The site on pimeloyl-ACP methyl ester carboxylesterase from Mucilaginibacter posed a problem of mixed chemistry. A glutamate-rich helix lay among hydrophobic side chains, lysines and an arginine, so a binder had to cover nonpolar surface without stranding charges away from water or a partner.

The target sequence was: MDFVLKEEHGFSYIDEGEGEVLLLLHGLMGALSNWEDVVDRFKTNYRVIIPMLPIYDMPLLTTGVRSLSKFVHKFIKFKQLSNITVLGNSLGGHVALVYVLAHPENIKAMVLTGSSGLYENAFGGSFPRRESIDFVREKVQYTFYDPAIATDEMVNDIHKLINDRHSVLRLLAMAKSAIRHNMKKDLHKMNLPVCLIWGKDDKITPPEVAVEFSEELPNAELHWIDKCGHAPMMERPVEFNELLSVFLDKIKA

The starting binder, a nanobody (VHH), was: QWQLVESGGGLVQAGGSLRLSCTASGFTNYIDVFGWYRQTAGNEREWVAFISYKRITEYADSVKGRFTISRDNAKNTVYLQMNSLKPEDTAVYYCAAFTTRKDEDGKPRDTYWGQGTPVTVSS

In silico complex, binder last:
């Protein structure tokens, strides 16, 4: 992965390519590299942007999904972005939903993959054996259908994160905020085109969650990926990118 | 007190049909999504089919075209019509109900499971 990390005015982000904006939002314990295959595939025809969400850098009492949405708004204004297709995985999808509800004028379309905002299991709610690398490896592997996707580097990075007291407190606060901020009552208000891309083996946001999103969102389409867990853009990048490409072609205006 | 009562399982010859049903009672809210799952010995439960309150349906590839999920919202009951059964369909079938907590919008959804009904398809 050879993307240039930009740092300006307190923002850290990737900004690759030219054209209509694809704004990619990572999840809890996620990294900008989670989207590398999407950047590689789409930077030739789109401007692909990934801000680093300050999940672990906010005051503890304000750590929550609404604060992340406000951060995304500041970033969008800083980069002067418009006509945005926003893509969110897990927590990033939840942030996208909150953002679209608050600022529908800025978002052309939305892609949700393994998204929070309805039901999710309490995966990020506790770390009882966080010092154990084997525990962390099993927890990371749980998010994927294929445990080989959980590289040693990924496991070590997450282990470091959850064993830092400052960071783990904010991680737990964010996870709690996501569970408490259920979007079911708001989804019907979101009339924009939505593409739902879900792994059939997702154990964090199980398949019935995708069915609920599809029922509640007025203009959603639902697509499944076989042998795929909670992060389809990482685990099945070819299949994910093909579905995304078809959707992006449909919404060209 | 809530209940999910499954019925309709049993022994059937390959190529035959069975109709499973599951009645939900004791829930104060309607069931947002009903699902059928199945489990074979030594394996995790796998989903078979889902149906939303407005009857949006989804099927696992292995059963598509052979199984049909339906629901009767007045009876709070979900059905799984299983046609052209194969020995590979042998499993314990579980009814699943996914609904928001009673009486309050925006509450987290809970998952409720039936006790399972065995289905055996002989060759």
């Amino acid at each position: 992965m050879d993307f240039v990390l930009k740092e300006e005015h307190g923002f850290s982000y990737i900004d690759e390519g030219e054209g209509e904006v694809l704004l990619l939002l990572h999840g809890l314990m996620g990294a900008l590299s989670n989207w590398e295959d999407v950047v590689d595939r789409f930077k030739t025809n789109y401007r692909v942007i990934i801000p680093m969400l300050p999940i672990y850098d906010m005051p503890l009492l304000t750590t929550g999904v609404r604060s992340l949405s406000k951060f995304v708004h500041k970033f969008i204004k800083f980069k002067q972005l418009s006509n945005i297709t926003v893509l969110g995985n897990s927590l990033g999808g939840h942030v996208a939903l909150v953002y679209v509800l608050a600022h529908p004028e800025n978002i052309k379309a939305m892609v949700l993959t393994g998204s929070s905002g309805l039901y999710e299991n309490a995966f990020g709610g506790s770390f009882p054996r966080r010092e154990s690398i084997d525990f962390v490896r099993e927890k990371v592997q749980y998010t994927f259908y294929d445990p080989a996707i959980a590289t040693d580097e990924m496991v070590n990075d997450i282990h470091k994160l959850i064993n830092d007291r400052h960071s783990v407190l904010r991680l737990l606060a964010m996870a709690k905020s996501a569970i408490r901020h259920n979007m079911k009552k708001d989804l019907h208000k979101m009339n924009l085109p939505v593409c739902l891309i879900w792994g059939k083996d997702d154990k964090i946001t199980p398949p019935e969650v995708a069915v609920e999103f599809s029922e509640e969102l007025p203009n959603a389409e639902l697509h499944w990926i076989d042998k795929c867990g909670h992060a389809p853009m990482m685990e099945r990048p070819v299949e994910f990118n093909e579905l995304l490409s078809v959707f992006l072609d449909k919404i060209k205006a | 007190q809530w209940q999910l009562v499954e019925s309709g399982g049993g022994l059937v010859q390959a190529g035959g049909s069975l109709r499973l049903s599951c009645t939900a009672s004791g829930f104060t809210n309607y069931i947002d999504v009903f699902g059928w799952y199945r489990q074979t010995a030594g394996n995790e439960r796998e989903w078979v089919a889902f149906i939303s309150y407005k009857r949006i349906t989804e099927y696992a590839d292995s059963v598509k075209g052979r199984f049909t999920i339906s629901r009767d919202n007045a009876k709070n009951t979900v059905y799984l019509q299983m046609n052209s059964l194969k020995p590979e369909d042998t499993a314990v079938y579980y009814c699943a109900a996914f609904t928001t907590r009673k009486d309050e919008d925006g509450k987290p959804r809970d998952t409720y499971w039936g006790q399972g009904t065995p289905v055996t398809v002989s060759s």

Nothing here was measured, and all structures and outcomes were computed predictions. Residues were numbered sequentially along each chain, not by an antibody scheme. Each trial was built on and compared with the best design so far, called the parent.

## Trial 1: E104

E104->D, in the binder's CDR3, was predicted to be very harmful. E104 had no steady target contact, and the variant could not be placed confidently on the target. The contacts did not explain why shortening this side chain cost so much.

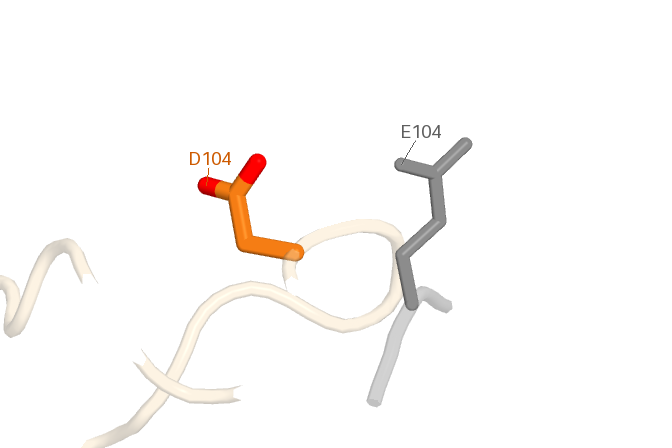
E104->D with the old binder laid onto the new pose, the old side chain gray and the new orange; target residues, blue in close-ups, were too distant to draw. Here and below, any dashes link polar atoms that lie close in one sampled model; the description keeps to bonds found in a majority of the models.

## Trial 2: R109

With R109->T in CDR3, predicted binding was sharply reduced. R109 had rested against target Y119 and E208 and formed salt bridges with E208 and E212, whereas the variant had no reliable pose. Short, neutral threonine probably could neither reach these glutamates nor offset their charge.

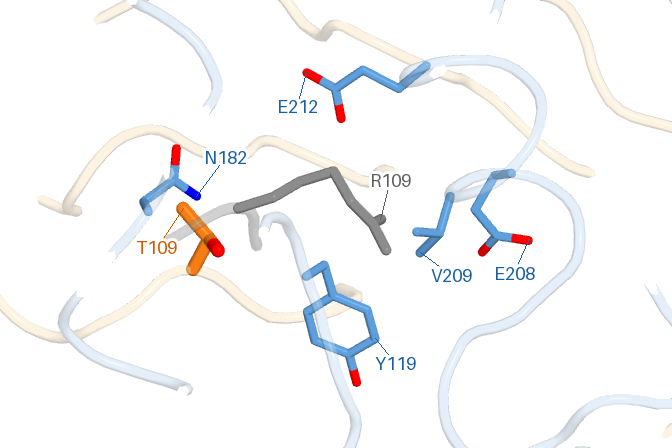
R109->T with target Y119, N182, E208, V209 and E212.

## Trial 3: E58

The CDR2 substitution E58->D was predicted to be severely damaging. E58 had lain against target V211, L222 and W224 and hydrogen-bonded to W224. No dependable complex emerged with aspartate. Since the charge was kept, lost reach was the likely cause.

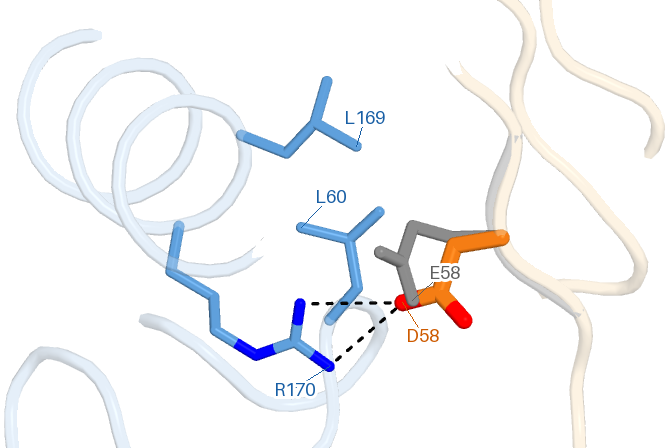
E58->D with target L60, L169 and R170, the old binder laid onto the new pose.

## Trial 4: I56

I56->Y, also in CDR2, was expected to give a far weaker binder. Isoleucine had touched target E215, but with tyrosine the binding mode became uncertain. A broad, rigid ring may have fitted poorly beside the helix.

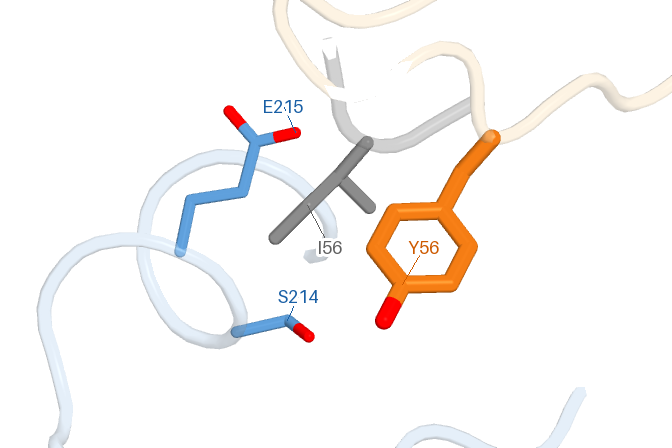
I56->Y beside target S214 and E215.

## Trial 5: I56

Predicted binding was improved by I56->K. In place of isoleucine's contact with target E215, lysine lay against S214 and hydrogen-bonded to its side chain and backbone. A flexible, positive donor plausibly suited this acidic helix better than isoleucine or tyrosine. This variant became the parent.

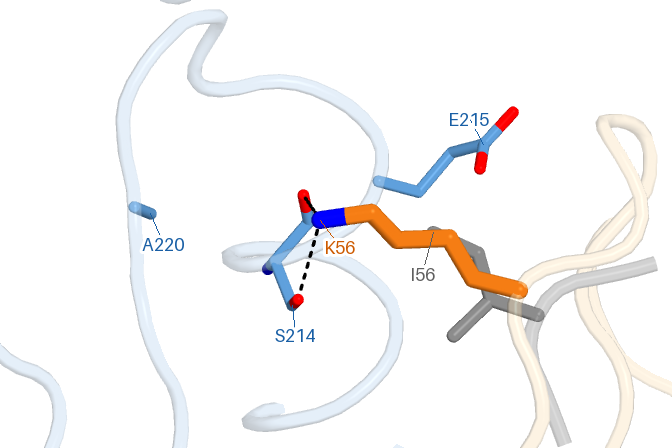
I56->K with target S214, E215 and A220.

## Trial 6: F50

F50->Y in CDR2 was predicted to be highly damaging. F50 had covered target P207, E208 and V211, and the variant lacked a trustworthy pose. The added hydroxyl may have crowded this snug contact or been buried without a partner.

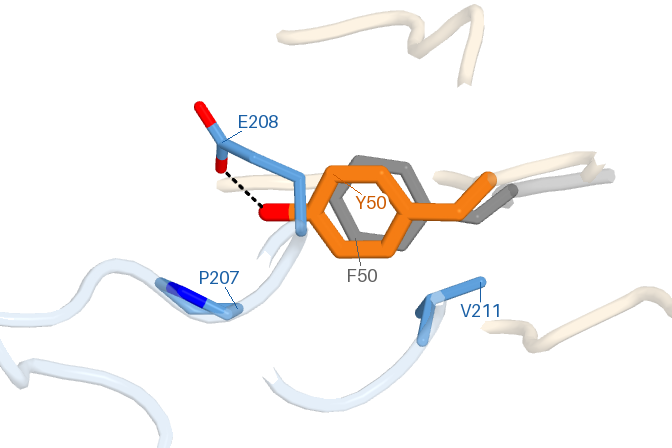
F50->Y with target P207, E208 and V211.

## Trial 7: S52

S52->R in CDR2 greatly reduced predicted binding. Serine had sat against target E215 and hydrogen-bonded to it, while the arginine variant could not be positioned reliably. Although its charge complemented the glutamate, arginine was probably too large for the space.

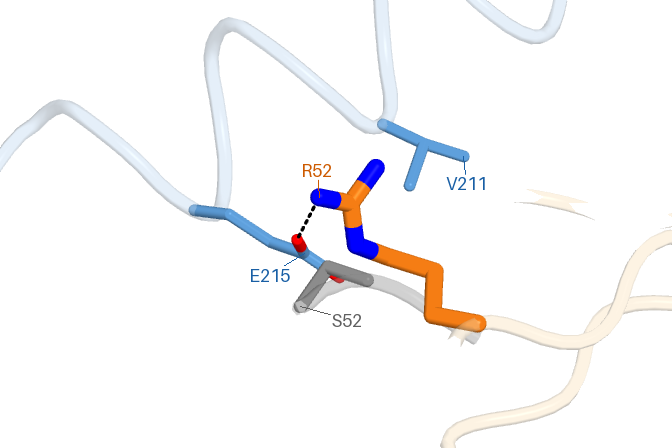
S52->R near target V211 and E215.

## Trial 8: K107

K107->W in CDR3 was predicted to be advantageous. Lysine had made no lasting target contact, whereas tryptophan settled against target N182. Its flat ring likely added contact surface next to the acidic helix. W107 was carried forward with K56.

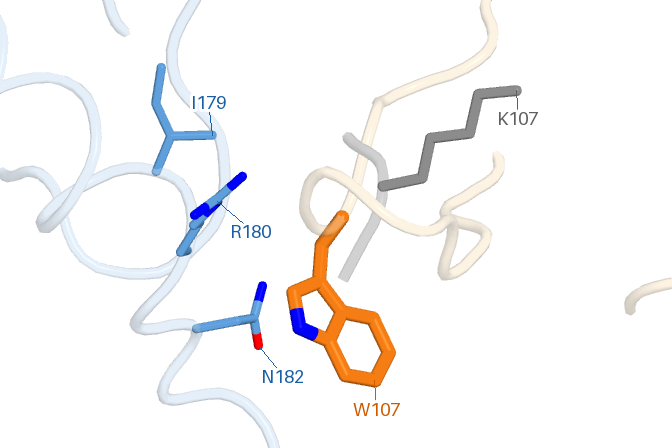
K107->W with target I179, R180 and N182.

## Trial 9: S52

The S52->D variant was expected to be a much weaker binder. Where serine had hydrogen-bonded to target E215, aspartate left no convincing pose. Like arginine, it may have needed too much room, and repulsion from E215 could have added to the cost.

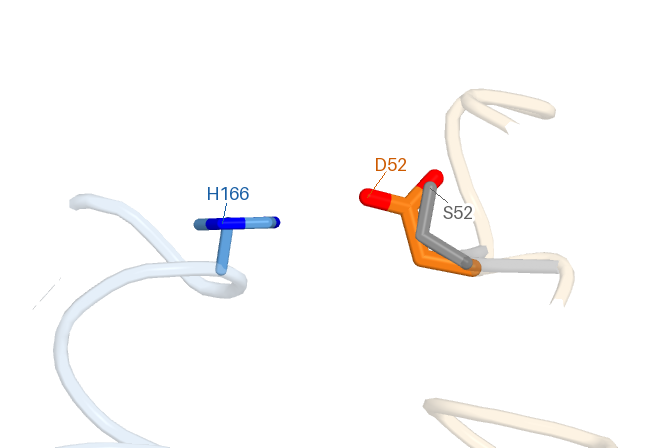
S52->D with target H166, the old binder laid onto the new pose.

## Trial 10: D32

D32->N in CDR1 left predicted binding essentially unchanged. D32 had formed a salt bridge with target K184 while sitting near the like charge of E212. Asparagine hydrogen-bonded to E212 instead, so the lost attraction was perhaps balanced by the new bond and relief from repulsion. The parent kept D32.

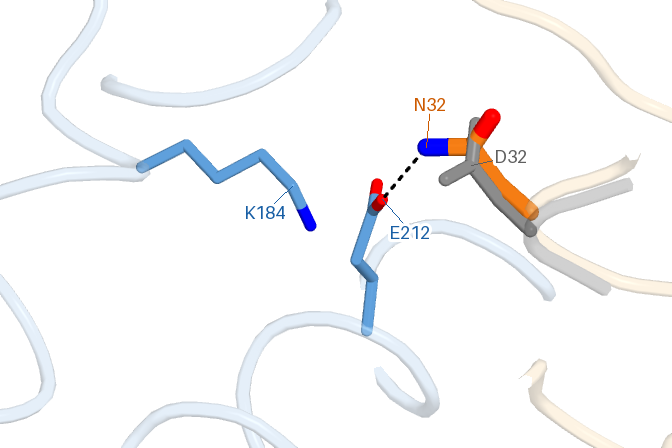
D32->N with target K184 and E212.

## Trial 11: P108

P108->Y in CDR3 was predicted to be helpful. Proline had no consistent target contact, but tyrosine leaned on target I179, and binder W107 gained a backbone-to-backbone hydrogen bond with that same residue. The ring probably supplied hydrophobic contact, and removing proline may have let the loop adjust. Y108 joined the parent.

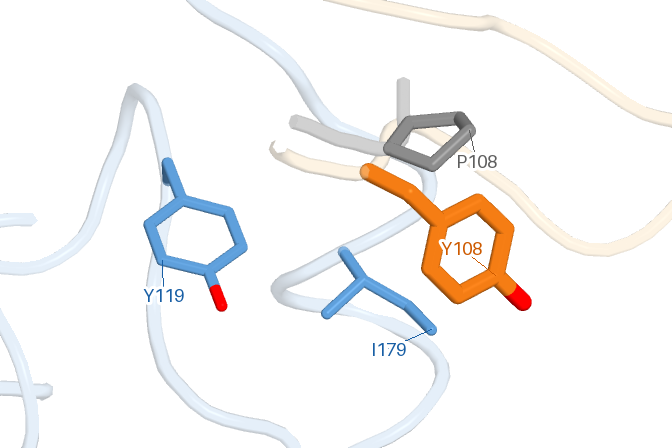
P108->Y with target Y119 and I179.

## Trial 12: E58

Repeated on the current parent, E58->D was again predicted to be very harmful. This time aspartate kept the contact and hydrogen bond with target W224 but lost V211 and L222, and binder W107 lost its backbone bond to target I179. This suggested that glutamate's extra methylene mattered for covering the hydrophobic patch, and that the hydrogen bond alone was not enough.

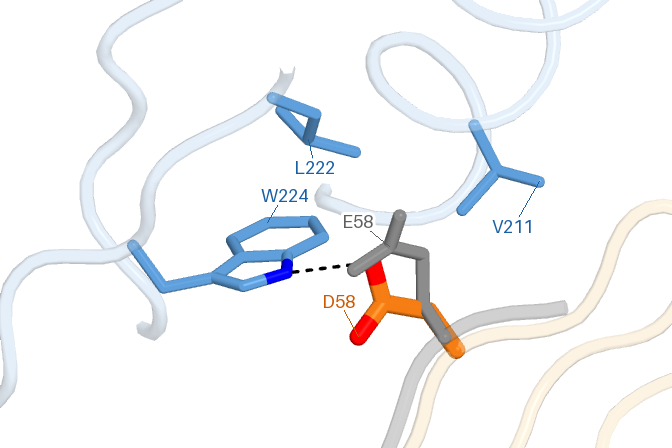
E58->D with target V211, L222 and W224.

## Trial 13: S52 and T100

S52->G + T100->S, in CDR2 and CDR3, was expected to give a stronger binder. Glycine gave up serine's hydrogen bond to target E215 and only grazed V211 and E215, while the backbones of binder Y53, R55 and K56 gained hydrogen bonds to E215. T100 had hardly reached target E212, whereas S100 lay against Y119.

Some contacts disappeared: binder V33 left target E212, binder W47 lost its hydrogen bond to the target K200 backbone, and binder K56 no longer rested on target S214. Glycine may have let CDR2 close around E215, but neither substitution was tried alone, so neither could take the credit. Both were carried forward.

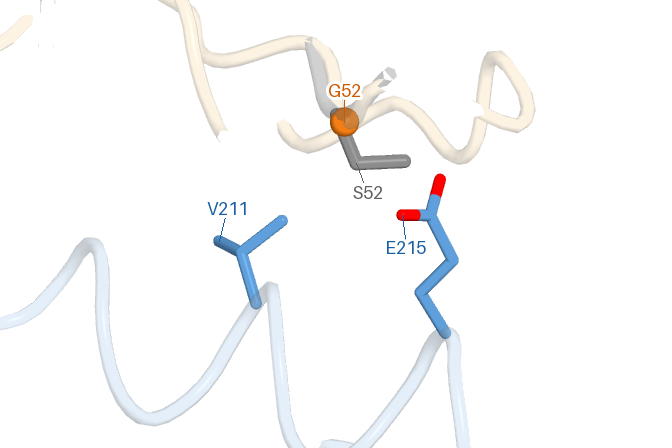
S52->G with target V211 and E215.

## Trial 14: D32

Predicted binding was reduced by D32->Y. Tyrosine traded the salt bridge with target K184 for contact with E212. Binder V33, W107 and R109 gained contacts with target V211, K184 and the L118 backbone, respectively. However, binder S100 left target Y119, binder D105 lost its salt bridge to target K176, and W107 lost its backbone bond to target I179. Because asparagine had been tolerated, the ring's bulk disturbing CDR3 seemed a likelier cause than the missing charge.

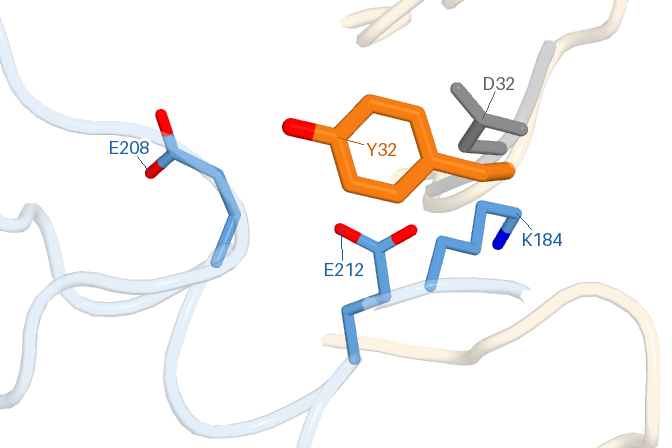
D32->Y with target K184, E208 and E212.

## Trial 15: D105

D105->N in CDR3 was predicted to be harmless, with no clear gain. Aspartate had touched target K176 and formed a salt bridge with it, while asparagine merely brushed K176, I179 and R180. That ion pair apparently added little, perhaps because water competed for both charges. The parent kept D105.

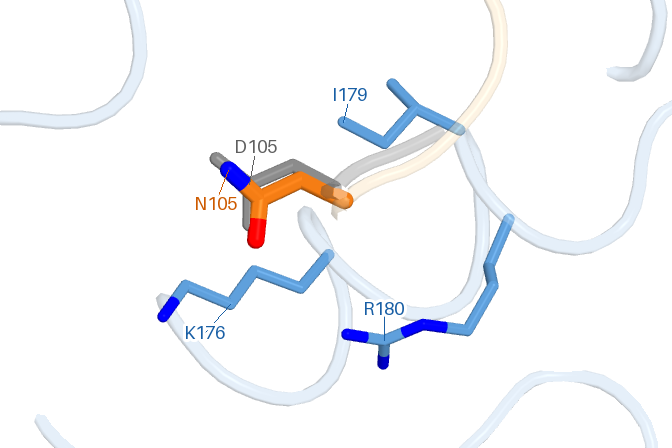
D105->N with target K176, I179 and R180.

## The resulting design

The best design came from trial 13 and carried S52->G + I56->K + T100->S + K107->W + P108->Y. It had a confidently modelled interface and was expected to be a far stronger binder than the start.

Its sequence was: QWQLVESGGGLVQAGGSLRLSCTASGFTNYIDVFGWYRQTAGNEREWVAFIGYKRKTEYADSVKGRFTISRDNAKNTVYLQMNSLKPEDTAVYYCAAFTSRKDEDGWYRDTYWGQGTPVTVSS

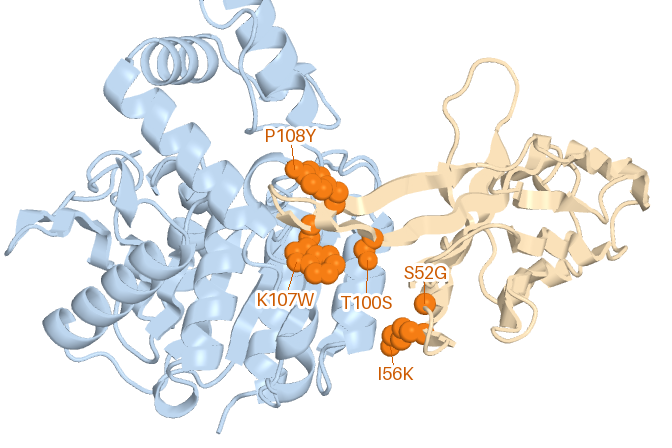
The whole final complex, with the target pale blue, the binder pale orange and the side chains differing from the start as orange spheres.

## What the target favored

Along the target's acidic helix, the predictions favored positive charge and hydrogen-bond donors where they had room. Binder R109 paired with target E208 and E212, and lysine did better than isoleucine or tyrosine at binder position 56. Position 52 needed to stay small, and with glycine there, introduced alongside S100, the binder backbone from Y53 to K56 held target E215.

The nonpolar surfaces favored a close fit. Binder F50 covered target P207 and V211, and binder E58 had the length to span target V211, L222 and W224. Framework W47, never varied, also lay on this region. In CDR3, aromatic residues at 107 and 108 added contacts with target N182 and I179. By contrast, the salt bridges from binder D32 and D105 could each be given up for asparagine at little predicted cost.

The predictions argued against a large or acidic residue at binder position 52, tyrosine at 32, 50 or 56, and a short, neutral replacement for R109. They also disfavored shortening E58 or E104, even though the latter had no steady contact with the target.